# Learning a zinc finger surface, one nanobody edit at a time

The target is a CHC2-type zinc finger domain-containing protein from a Gammaproteobacteria bacterium.

Target sequence: MSLAPIPQEFINELLARVDIVQLIDARVPLRKKGKNYIACCPFHAEKTPSFTVTPEKQFYYCFGCSVGGNALSFLMEYEKLSFVEAVYTSSATSKTSRI

Starting nanobody, numbered straight along the chain like the target: QVQLVESGGGLVQPGRSLRLSCAASGYSFLNNSLAWYRQAPGKQRELVASIDPFDRTTYADSVKGRFTISRDNGKNTVYLQMNSLKPEDTAVYYCNVRTVDYWGQGTQVTVSS

Predicted complex (target, then binder):
């Protein structure tokens, strides 16, 4: 690894302060439905929205294809980022960070 | 760099129990869909158990009632409690983060007299 390992405490704090709804909505337009947000899943083809984003618990889950995760896993899969790249991208979302 | 490290395997007699652990470094299991797979020699890797962000679990028919998947988000760890082990459970067991398709290196479980 050419970079120092990212401390787990930093990762935990990052996930605690990133708003997954805002982060996902910037990439996949969400519509509010009750307490949650929905869209057609960006990871598999469907016409009926089954991709759910839960602001209370801060995760996404697709009832159509059973994938679910946190803000970092969304960025890694949607933007095809490495873990380190996803950390930097999400840090910029929550607060400007120059590295 | 992301690393998944399985542990807790070993040689045990039939009917005994083992608890497998998989810890992540440089990644967070929080709210991810997680799974345990196993692969016996000469066989394809098969799903053993899974857990989703709602804490819903699934199990292979061959292990239902004997194995339990769980996780501890505070320790960034997923577990597989394996009870009433049988020789047919002999395999290398792998943990997996389903969302991003990350895999550990595996831990050997051998059930033999």
């Amino acid at each position: 690894m050419s970079l120092a390992p990212i401390p787990q405490e930093f990762i935990n704090e990052l996930l605690a302060r990133v708003d997954i709804v805002q982060l996902i909505d910037a990439r996949v337009p969400l519509r509010k439905k009750g307490k949650n947000y929905i869209a057609c899943c960006p990871f598999h083809a469907e016409k009926t929205p089954s991709f759910t984003v839960t602001p209370e618990k801060q995760f996404y889950y697709c009832f159509g294809c059973s994938v679910g995760g946190n803000a970092l896993s969304f960025l890694m899969e949607y933007e095809k980022l490495s873990f380190v790249e996803a950390v930097y991208t999400s840090s910029a979302t929550s607060k400007t960070s120059r590295i | 760099q992301v690393q998944l490290v399985e542990s807790g395997g070993g040689l045990v007699q039939p009917g005994r129990s083992l608890r497998l652990s998989c810890a992540a470094s440089g990644y967070s299991f929080l709210n991810n869909s997680l799974a345990w797979y196993r692969q016996a020699p000469g066989k394809q890797r098969e799903l053993v158990a899974s857990i989703d962000p709602f804490d819903r679990t699934t199990y292979a028919d061959s292990v239902k009632g004997r194995f339990t998947i769980s996780r501890d988000n505070g320790k960034n760890t997923v577990y597989l409690q394996m009870n009433s082990l049988k020789p047919e459970d002999t395999a290398v067991y792998y943990c997996n983060v389903r969302t991003v398709d990350y895999w550990g290196q595996g831990t050997q479980v051998t059930v033999s007299s």

Both the structures and the effects of the edits described here are computed from models of the interface; none has been measured in an experiment.

## Step 1: N31Y + F54L

Q: N31 sits in the binder's CDR1 and F54 in its CDR2. Is the N31Y + F54L variant predicted to be worse at binding than the running best, which for now is the starting design?

A: Yes, it is predicted to be worse, so the starting design stays. Before the edits, the side chain of N31 hydrogen-bonds to the backbone of target K57 and rests against target F59, while its backbone pairs with that of target G69. F54 lies against three target aromatics, F59, Y61 and F63. The model can't place either new side chain reliably, so their contacts can't be read. One plausible reason is that leucine has no aromatic ring to offer that cluster, but the two edits come together and the loss can't be divided between them.

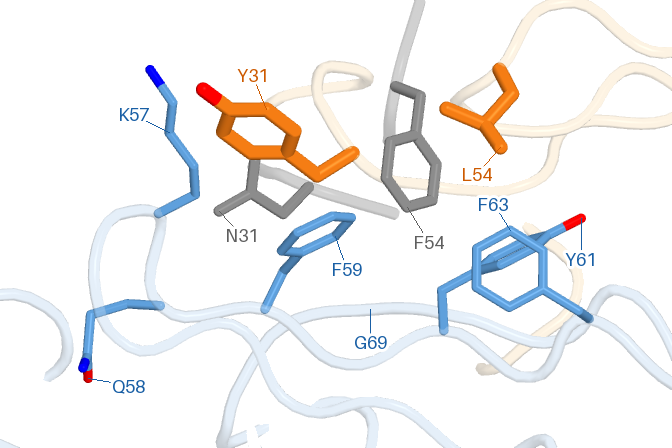
Close-up of N31Y and F54L with target residues K57, Q58, F59, Y61, F63 and G69; the old side chains are gray, the new ones orange and the target's residues blue. These views use one predicted model apiece and draw its polar contacts as dashes; the discussion ignores those that don't recur across predictions.

## Step 2: S28G

Q: S28 is also in CDR1. How does the S28G variant stack up against the running best on predicted binding?

A: Behind it, by the prediction, and the edit is dropped. In the running best, the backbone of S28 hydrogen-bonds to target N70. Glycine has a backbone too, so the bond isn't ruled out, but the model gives no dependable position for G28. Glycine is more flexible than serine, which may make this part of the loop harder to hold in place. The contacts alone don't settle it.

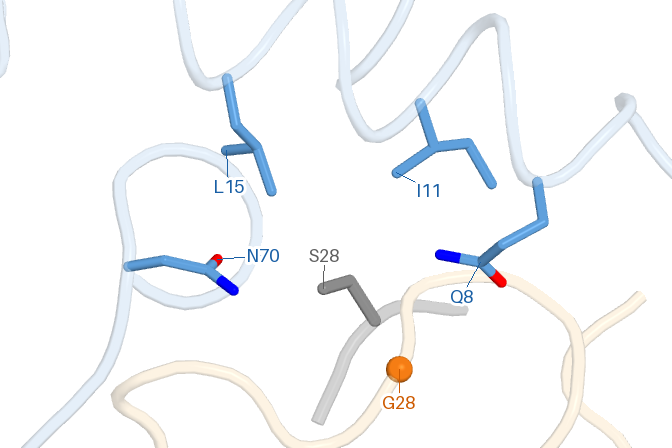
Close-up of S28G with target residues Q8, I11, L15 and N70.

## Step 3: L30V + F54Y

Q: L30 is in CDR1, and F54 in CDR2 comes up again. Does L30V + F54Y reduce the binder's predicted affinity for the target?

A: No, it is predicted to raise it, and both edits are carried forward. The listed contacts hardly move. The backbone of residue 30 still hydrogen-bonds to target N70, and residue 54 still lies against target F59, Y61 and F63. Tyrosine keeps phenylalanine's ring and adds a polar hydroxyl, which may suit this spot, though no new contact shows it. Nor can the gain be assigned to one edit rather than the other.

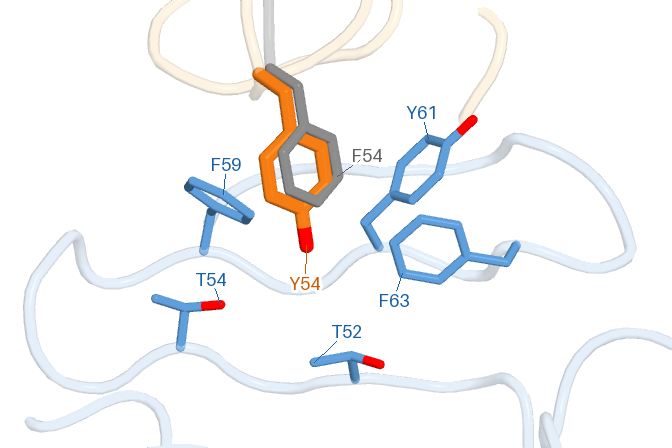
Close-up of F54Y with target residues T52, T54, F59, Y61 and F63.

## Step 4: Y27V + N31G

Q: Both residues are in CDR1. Is predicted binding to the target preserved, improved or reduced following Y27V + N31G?

A: Reduced, according to the model, so the running best is still the design from step 3. Y27 starts out against target M76 and F83; V27 makes only slight contact with target Q8, I11 and F83. G31 keeps the backbone pairing with target G69 but loses the side-chain bond to the backbone of K57 and the contact with F59. The damage also spreads: binder S33 loses its hydrogen bonds to target G68, and binder P53 no longer touches that glycine. Both new side chains are much smaller than the old ones, which probably leaves less to hold the loop, but the edits can't be separated.

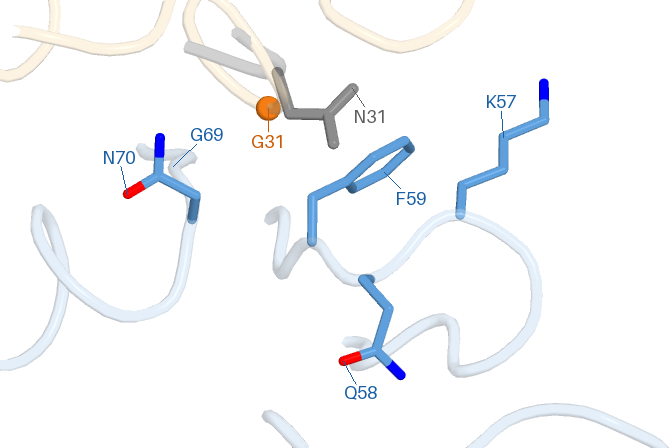
Close-up of N31G with target residues K57, Q58, F59, G69 and N70.

## Step 5: T99G

Q: T99 is in CDR3. Relative to the running best, would T99G be expected to raise or lower binding to the target?

A: Raise it, most likely, and G99 joins the running best. The contacts point the other way. T99 rests on target Y60 and S73, and its side chain hydrogen-bonds to the backbone of target G68; G99 only grazes target V67. Its neighbor V100 also gives up its contact with S73. Since this edit stands alone, the predicted gain belongs to it, but the contacts don't explain it. Glycine's small size and flexibility may let CDR3 settle better, which is only a guess.

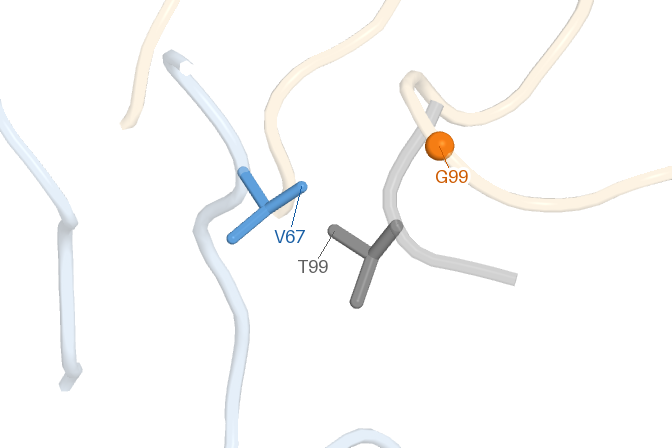
Close-up of T99G with target residue V67, the old binder laid onto the new pose.

## Step 6: N32D + V100S

Q: N32 is in CDR1 and V100 in CDR3. Statement: N32D + V100S would impair predicted recognition of the target. True?

A: True, recognition is predicted to be impaired, and by a large margin. The edits are set aside. D32 keeps the old contacts, lying on target G69 and hydrogen-bonding to target S73, and even adds a bond to the backbone of N70. S100, however, only skims target E77, where V100 sat firmly. Aspartate also brings a negative charge that asparagine lacks, and that may cost more than the extra bond returns. With two edits at once, this remains an inference.

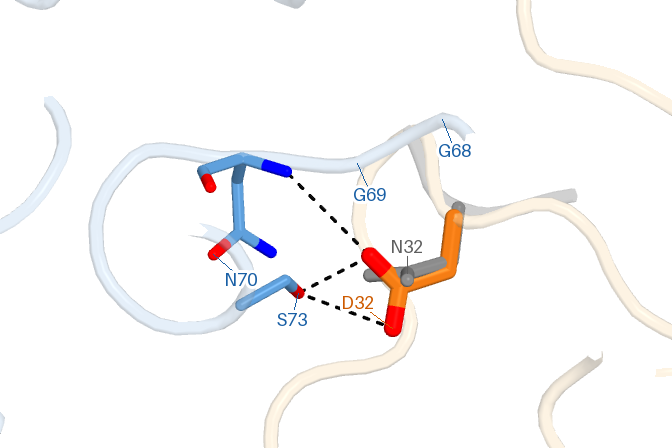
Close-up of N32D with target residues G68, G69, N70 and S73.

## Step 7: Y27L

Q: Y27 returns, this time alone. Is the Y27L variant worse at predicted binding than the running best?

A: Yes, far worse by the prediction, so Y27 stays. In the running best, this tyrosine lies against target S73 and M76. The model has no settled position for L27, so there is no new contact to compare. Leucine is greasy enough for a methionine, but it lacks tyrosine's ring and hydroxyl, and the site probably uses more than greasiness. Because nothing else changes, the predicted loss belongs to this edit.

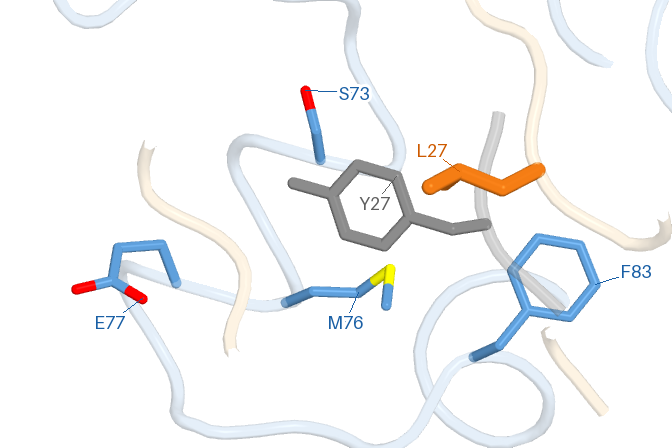
Close-up of Y27L with target residues S73, M76, E77 and F83.

## Step 8: V30L + Y54L

Q: Here CDR1 position 30 goes back to its original leucine, and CDR2 position 54 also becomes leucine. How does the V30L + Y54L variant stack up against the running best on predicted binding?

A: Far behind it, in the model's estimate, and neither edit is kept. V30 rests on target L15 while its backbone hydrogen-bonds to target N70. Y54 faces target F59, Y61 and F63. Neither leucine can be placed with confidence. As in step 1, leucine at 54 takes a ring away from an aromatic cluster, which may well hurt, but V30L could share the blame.

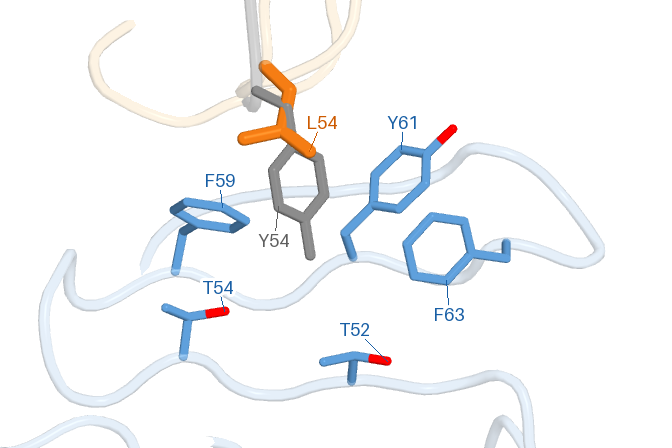
Close-up of Y54L with target residues T52, T54, F59, Y61 and F63.

## Step 9: V30I + P53L

Q: V30 is in CDR1 and P53 in CDR2. Does V30I + P53L reduce the binder's predicted affinity for the target?

A: Yes, it is predicted to reduce it sharply, so both original residues remain. P53 touches target F59, Y61 and G68, and V30 makes the contacts with L15 and N70 seen in step 8. The model is unsure where either replacement goes. Both new side chains are still hydrophobic, so a lack of greasiness is unlikely to be the trouble. Leucine does lack proline's compact, rigid ring, and that may matter here, though the pair hides each edit's share.

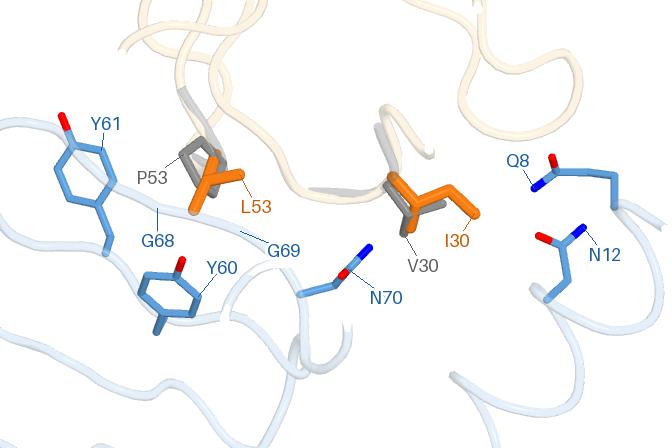
Close-up of P53L and V30I with target residues Q8, N12, Y60, Y61, G68, G69 and N70.

## Step 10: Y102V

Q: Y102 is in CDR3. Is predicted binding to the target preserved, improved or reduced following Y102V?

A: Reduced, and by a lot in the prediction; Y102 stays. This is striking, because Y102 only brushes target M76 and E77 to begin with. V102 has no lasting contact at all. Elsewhere, binder S33 gains a contact with target V67, and binder D52 gains a hydrogen bond to target Y61, yet these don't make up the predicted loss. Valine is smaller and has neither ring nor hydroxyl, so it probably can't do the tyrosine's job. The slight contacts alone don't account for so large a drop.

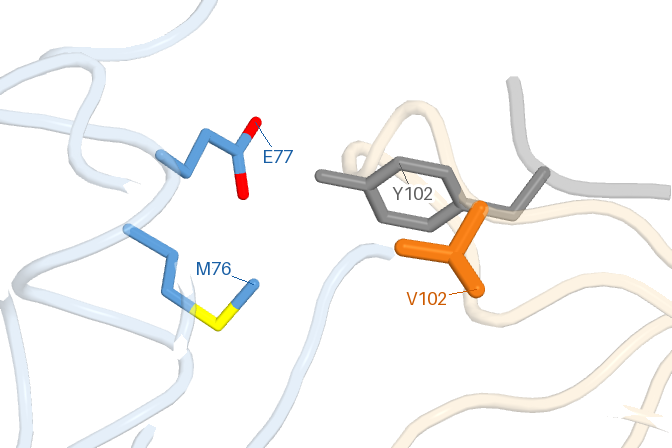
Close-up of Y102V with target residues M76 and E77.

## Step 11: N32Y + S33G

Q: These CDR1 residues are neighbors. Relative to the running best, would N32Y + S33G be expected to raise or lower binding to the target?

A: Lower it, most likely, and by a wide margin, so the pair is rejected. N32 lies on target G69 and hydrogen-bonds to target S73. The side chain of S33 bonds to the backbones of target S66 and G68, and its own backbone pairs with that of G68. Neither new residue has a position the model can vouch for. Still, glycine has no side chain with which to make S33's bonds, which probably contributes. How much N32Y adds is unknown.

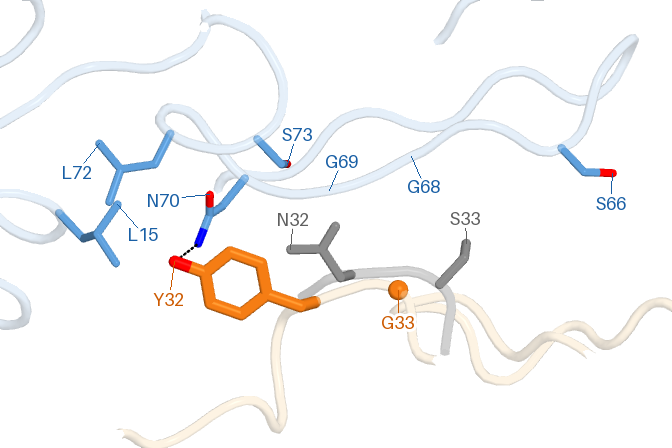
Close-up of N32Y and S33G with target residues L15, S66, G68, G69, N70, L72 and S73.

## Step 12: S28N + N31T

Q: Both residues are in CDR1, and all the side chains involved are polar. Statement: S28N + N31T would impair predicted recognition of the target. True?

A: True, recognition is predicted to be badly impaired, and the running best is unchanged. In it, the side chain of S28 hydrogen-bonds to target N70, and N31 makes its contacts with target K57, F59 and G69. The modelled positions of N28 and T31 are too uncertain to interpret. Both replacements can still form hydrogen bonds, so polarity alone doesn't seem to be enough; size may matter as well. The two edits can't be told apart.

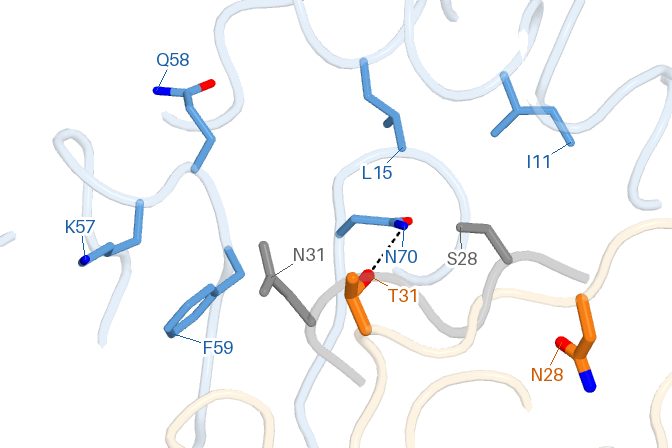
Close-up of N31T and S28N with target residues I11, L15, K57, Q58, F59 and N70.

## Step 13: F29L + V100T

Q: F29 is in CDR1 and V100 in CDR3. Is the F29L + V100T variant worse at predicted binding than the running best?

A: No, it is predicted to be better, and both edits are carried forward. F29 has no lasting contact with the target, and L29 just grazes target N70. V100 sits on target E77, while T100 touches it only lightly. The clearest change is next door, where binder Y102 now hydrogen-bonds to E77. That bond to a charged residue may explain part of the gain, but the contacts don't show which edit brings it about.

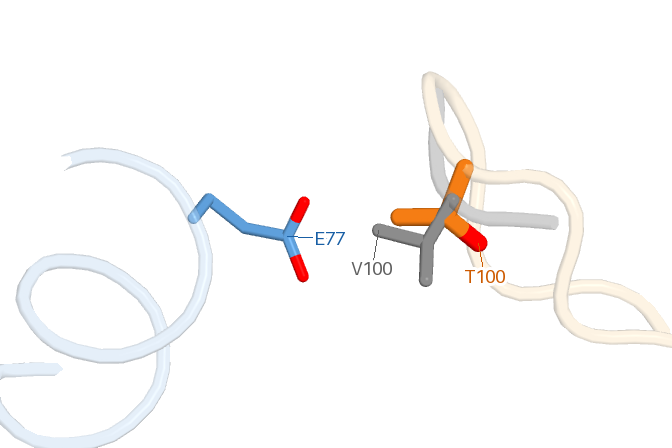
Close-up of V100T with target residue E77.

## Step 14: P53Y

Q: P53 in CDR2 is now changed by itself. How does the P53Y variant stack up against the running best on predicted binding?

A: Far behind it, as modelled, so the proline stays. P53 touches target F59, Y61 and G68. A tyrosine might look at home beside two aromatic residues, but the model finds no trustworthy position for Y53. It is much bulkier than proline, and there may be no room for it. This edit stands alone, so the predicted loss is its own.

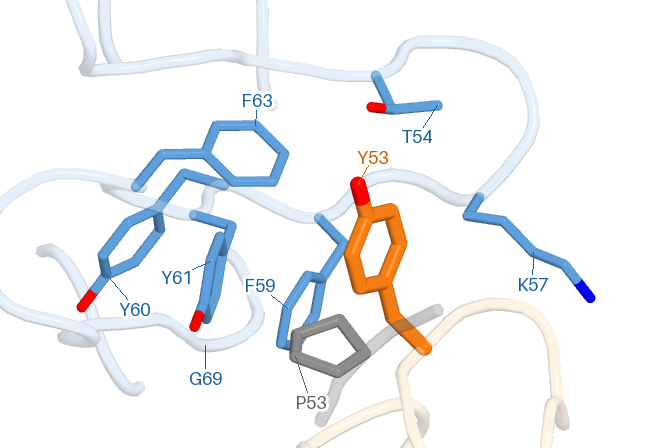
Close-up of P53Y with target residues T54, K57, F59, Y60, Y61, F63 and G69.

## Step 15: V30D + N31Q

Q: Both residues are in CDR1. Does V30D + N31Q reduce the binder's predicted affinity for the target?

A: Yes, it is predicted to reduce it, and neither edit is kept. Q31 reproduces every listed contact of N31, with target K57, F59 and G69. D30 keeps its backbone bond to target N70 but loses the contact with target L15. Binder Y27 even gains a hydrogen bond to target S73. A charged aspartate is a poor match for a greasy leucine, which is the likelier reason, though N31Q can't be cleared.

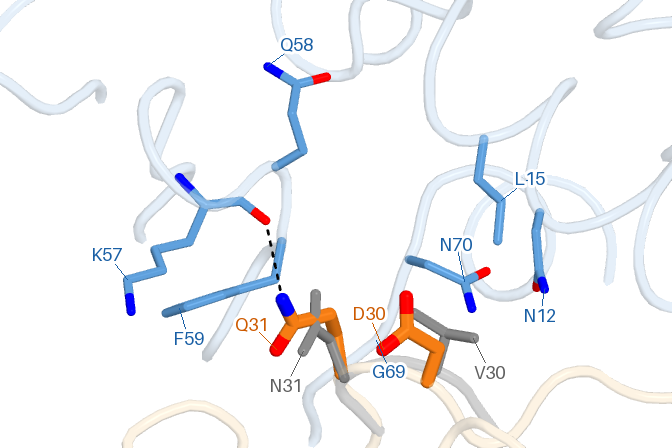
Close-up of N31Q and V30D with target residues N12, L15, K57, Q58, F59, G69 and N70.

## Step 16: Y27K + N32L

Q: Both residues are in CDR1, and one edit brings in a positive charge. Is predicted binding to the target preserved, improved or reduced following Y27K + N32L?

A: Reduced, and heavily, in the prediction; the running best stands. K27 forms a salt bridge with target E77 but gives up Y27's contacts with target S73 and M76. L32 still lies on target G69 but loses the hydrogen bond to S73, since leucine's side chain can't form one. Binder R56 also loses its bond to target Y61. The new salt bridge evidently doesn't offset all this in the model, whichever edit costs more.

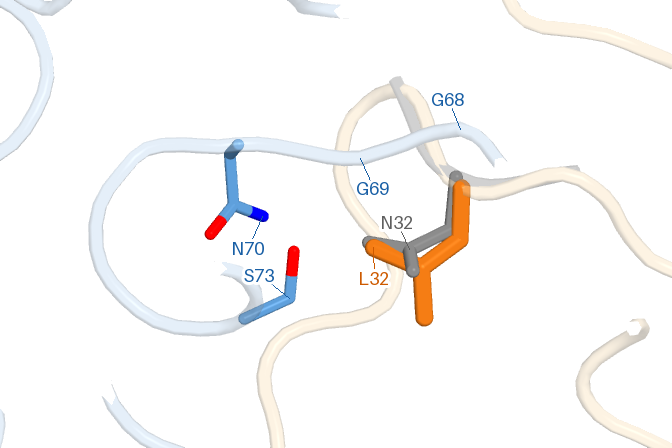
Close-up of N32L with target residues G68, G69, N70 and S73.

## Step 17: Y27H + R56N

Q: Y27 is in CDR1 and R56 in CDR2. Relative to the running best, would Y27H + R56N be expected to raise or lower binding to the target?

A: Lower it, most likely, and greatly, so both edits are discarded. Y27 loses its place against target S73 and M76, R56 loses its hydrogen bond to target Y61, and neither replacement finds a lasting contact. Further away, binder N31 drops its bond to the backbone of target K57, and binder N76, in the framework, moves off target Q8. Both new side chains are smaller than the old ones and may simply fall short. Their shares can't be split.

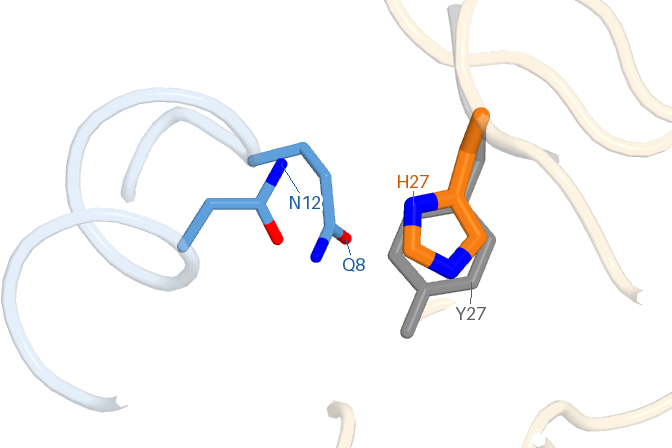
Close-up of Y27H with target residues Q8 and N12, the old binder laid onto the new pose.

## Step 18: Y27W + N31I

Q: Two familiar CDR1 positions change together. Statement: Y27W + N31I would impair predicted recognition of the target. True?

A: True, recognition is predicted to be severely impaired, and the edits go no further. Y27's contacts with target S73 and M76, and N31's with K57, F59 and G69, are the ones at stake. The model can't say with confidence where W27 or I31 sits. Isoleucine's side chain can't hydrogen-bond as asparagine's does, which probably hurts. Tryptophan keeps an aromatic character but is larger than tyrosine, and its own effect stays hidden in the pair.

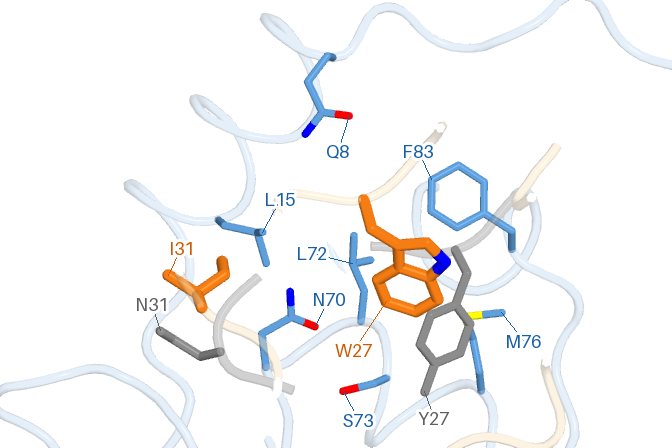
Close-up of N31I and Y27W with target residues Q8, L15, N70, L72, S73, M76 and F83.

## The best design

The overall best is the design from step 13. It carries F29L, L30V, F54Y, T99G and V100T, and it is predicted to bind far better than the starting design.

Final nanobody: QVQLVESGGGLVQPGRSLRLSCAASGYSLVNNSLAWYRQAPGKQRELVASIDPYDRTTYADSVKGRFTISRDNGKNTVYLQMNSLKPEDTAVYYCNVRGTDYWGQGTQVTVSS

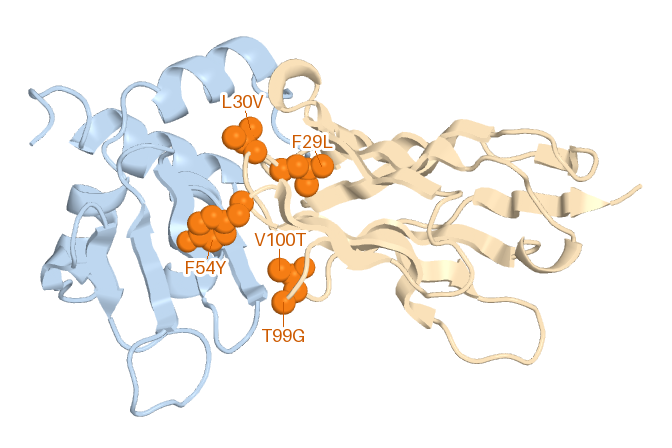
The whole final complex, with the target in pale blue, the binder in pale orange and the side chains that differ from the start as orange spheres.

## What this target wants from a binder

The predictions favor a binder that leans on CDR1 and CDR2, with a smaller but sensitive contribution from CDR3.

In CDR1, they favor a tyrosine at 27, against target S73 and M76. Leucine alone is predicted to be far worse there, and valine, lysine, histidine and tryptophan all appear in losing pairs. Serine is favored at 28, beside target N70, and glycine alone does worse. At 30, a valine against target L15 is the safest choice; leucine, isoleucine and aspartate lose, but always alongside another edit. N31, N32 and S33 supply hydrogen bonds and close contacts around target K57, F59, G68, G69 and S73. Every replacement tried at these three positions loses, though never on its own, so the case for keeping them is strong but not isolated.

In CDR2, the predictions favor a compact proline at 53 and an aromatic residue at 54, facing target F59, Y61 and F63. Tyrosine at 54 is in the best design, while leucine loses in both of its pairs. R56, bonded to target Y61, also looks worth keeping, on the evidence of one paired edit.

In CDR3, they favor glycine at 99 and a tyrosine at 102 that can reach target E77. Threonine at 100 comes with a gain and serine with a loss, each in a pair.

What to avoid is trading a well-fitted side chain for one that is merely similar, or for one new attraction. N32D adds a hydrogen bond and Y27K a salt bridge, yet both sit in variants predicted to be far worse. T99G teaches the reverse: a design can lose contacts and still be predicted to improve, so a contact count is a guide and not a verdict.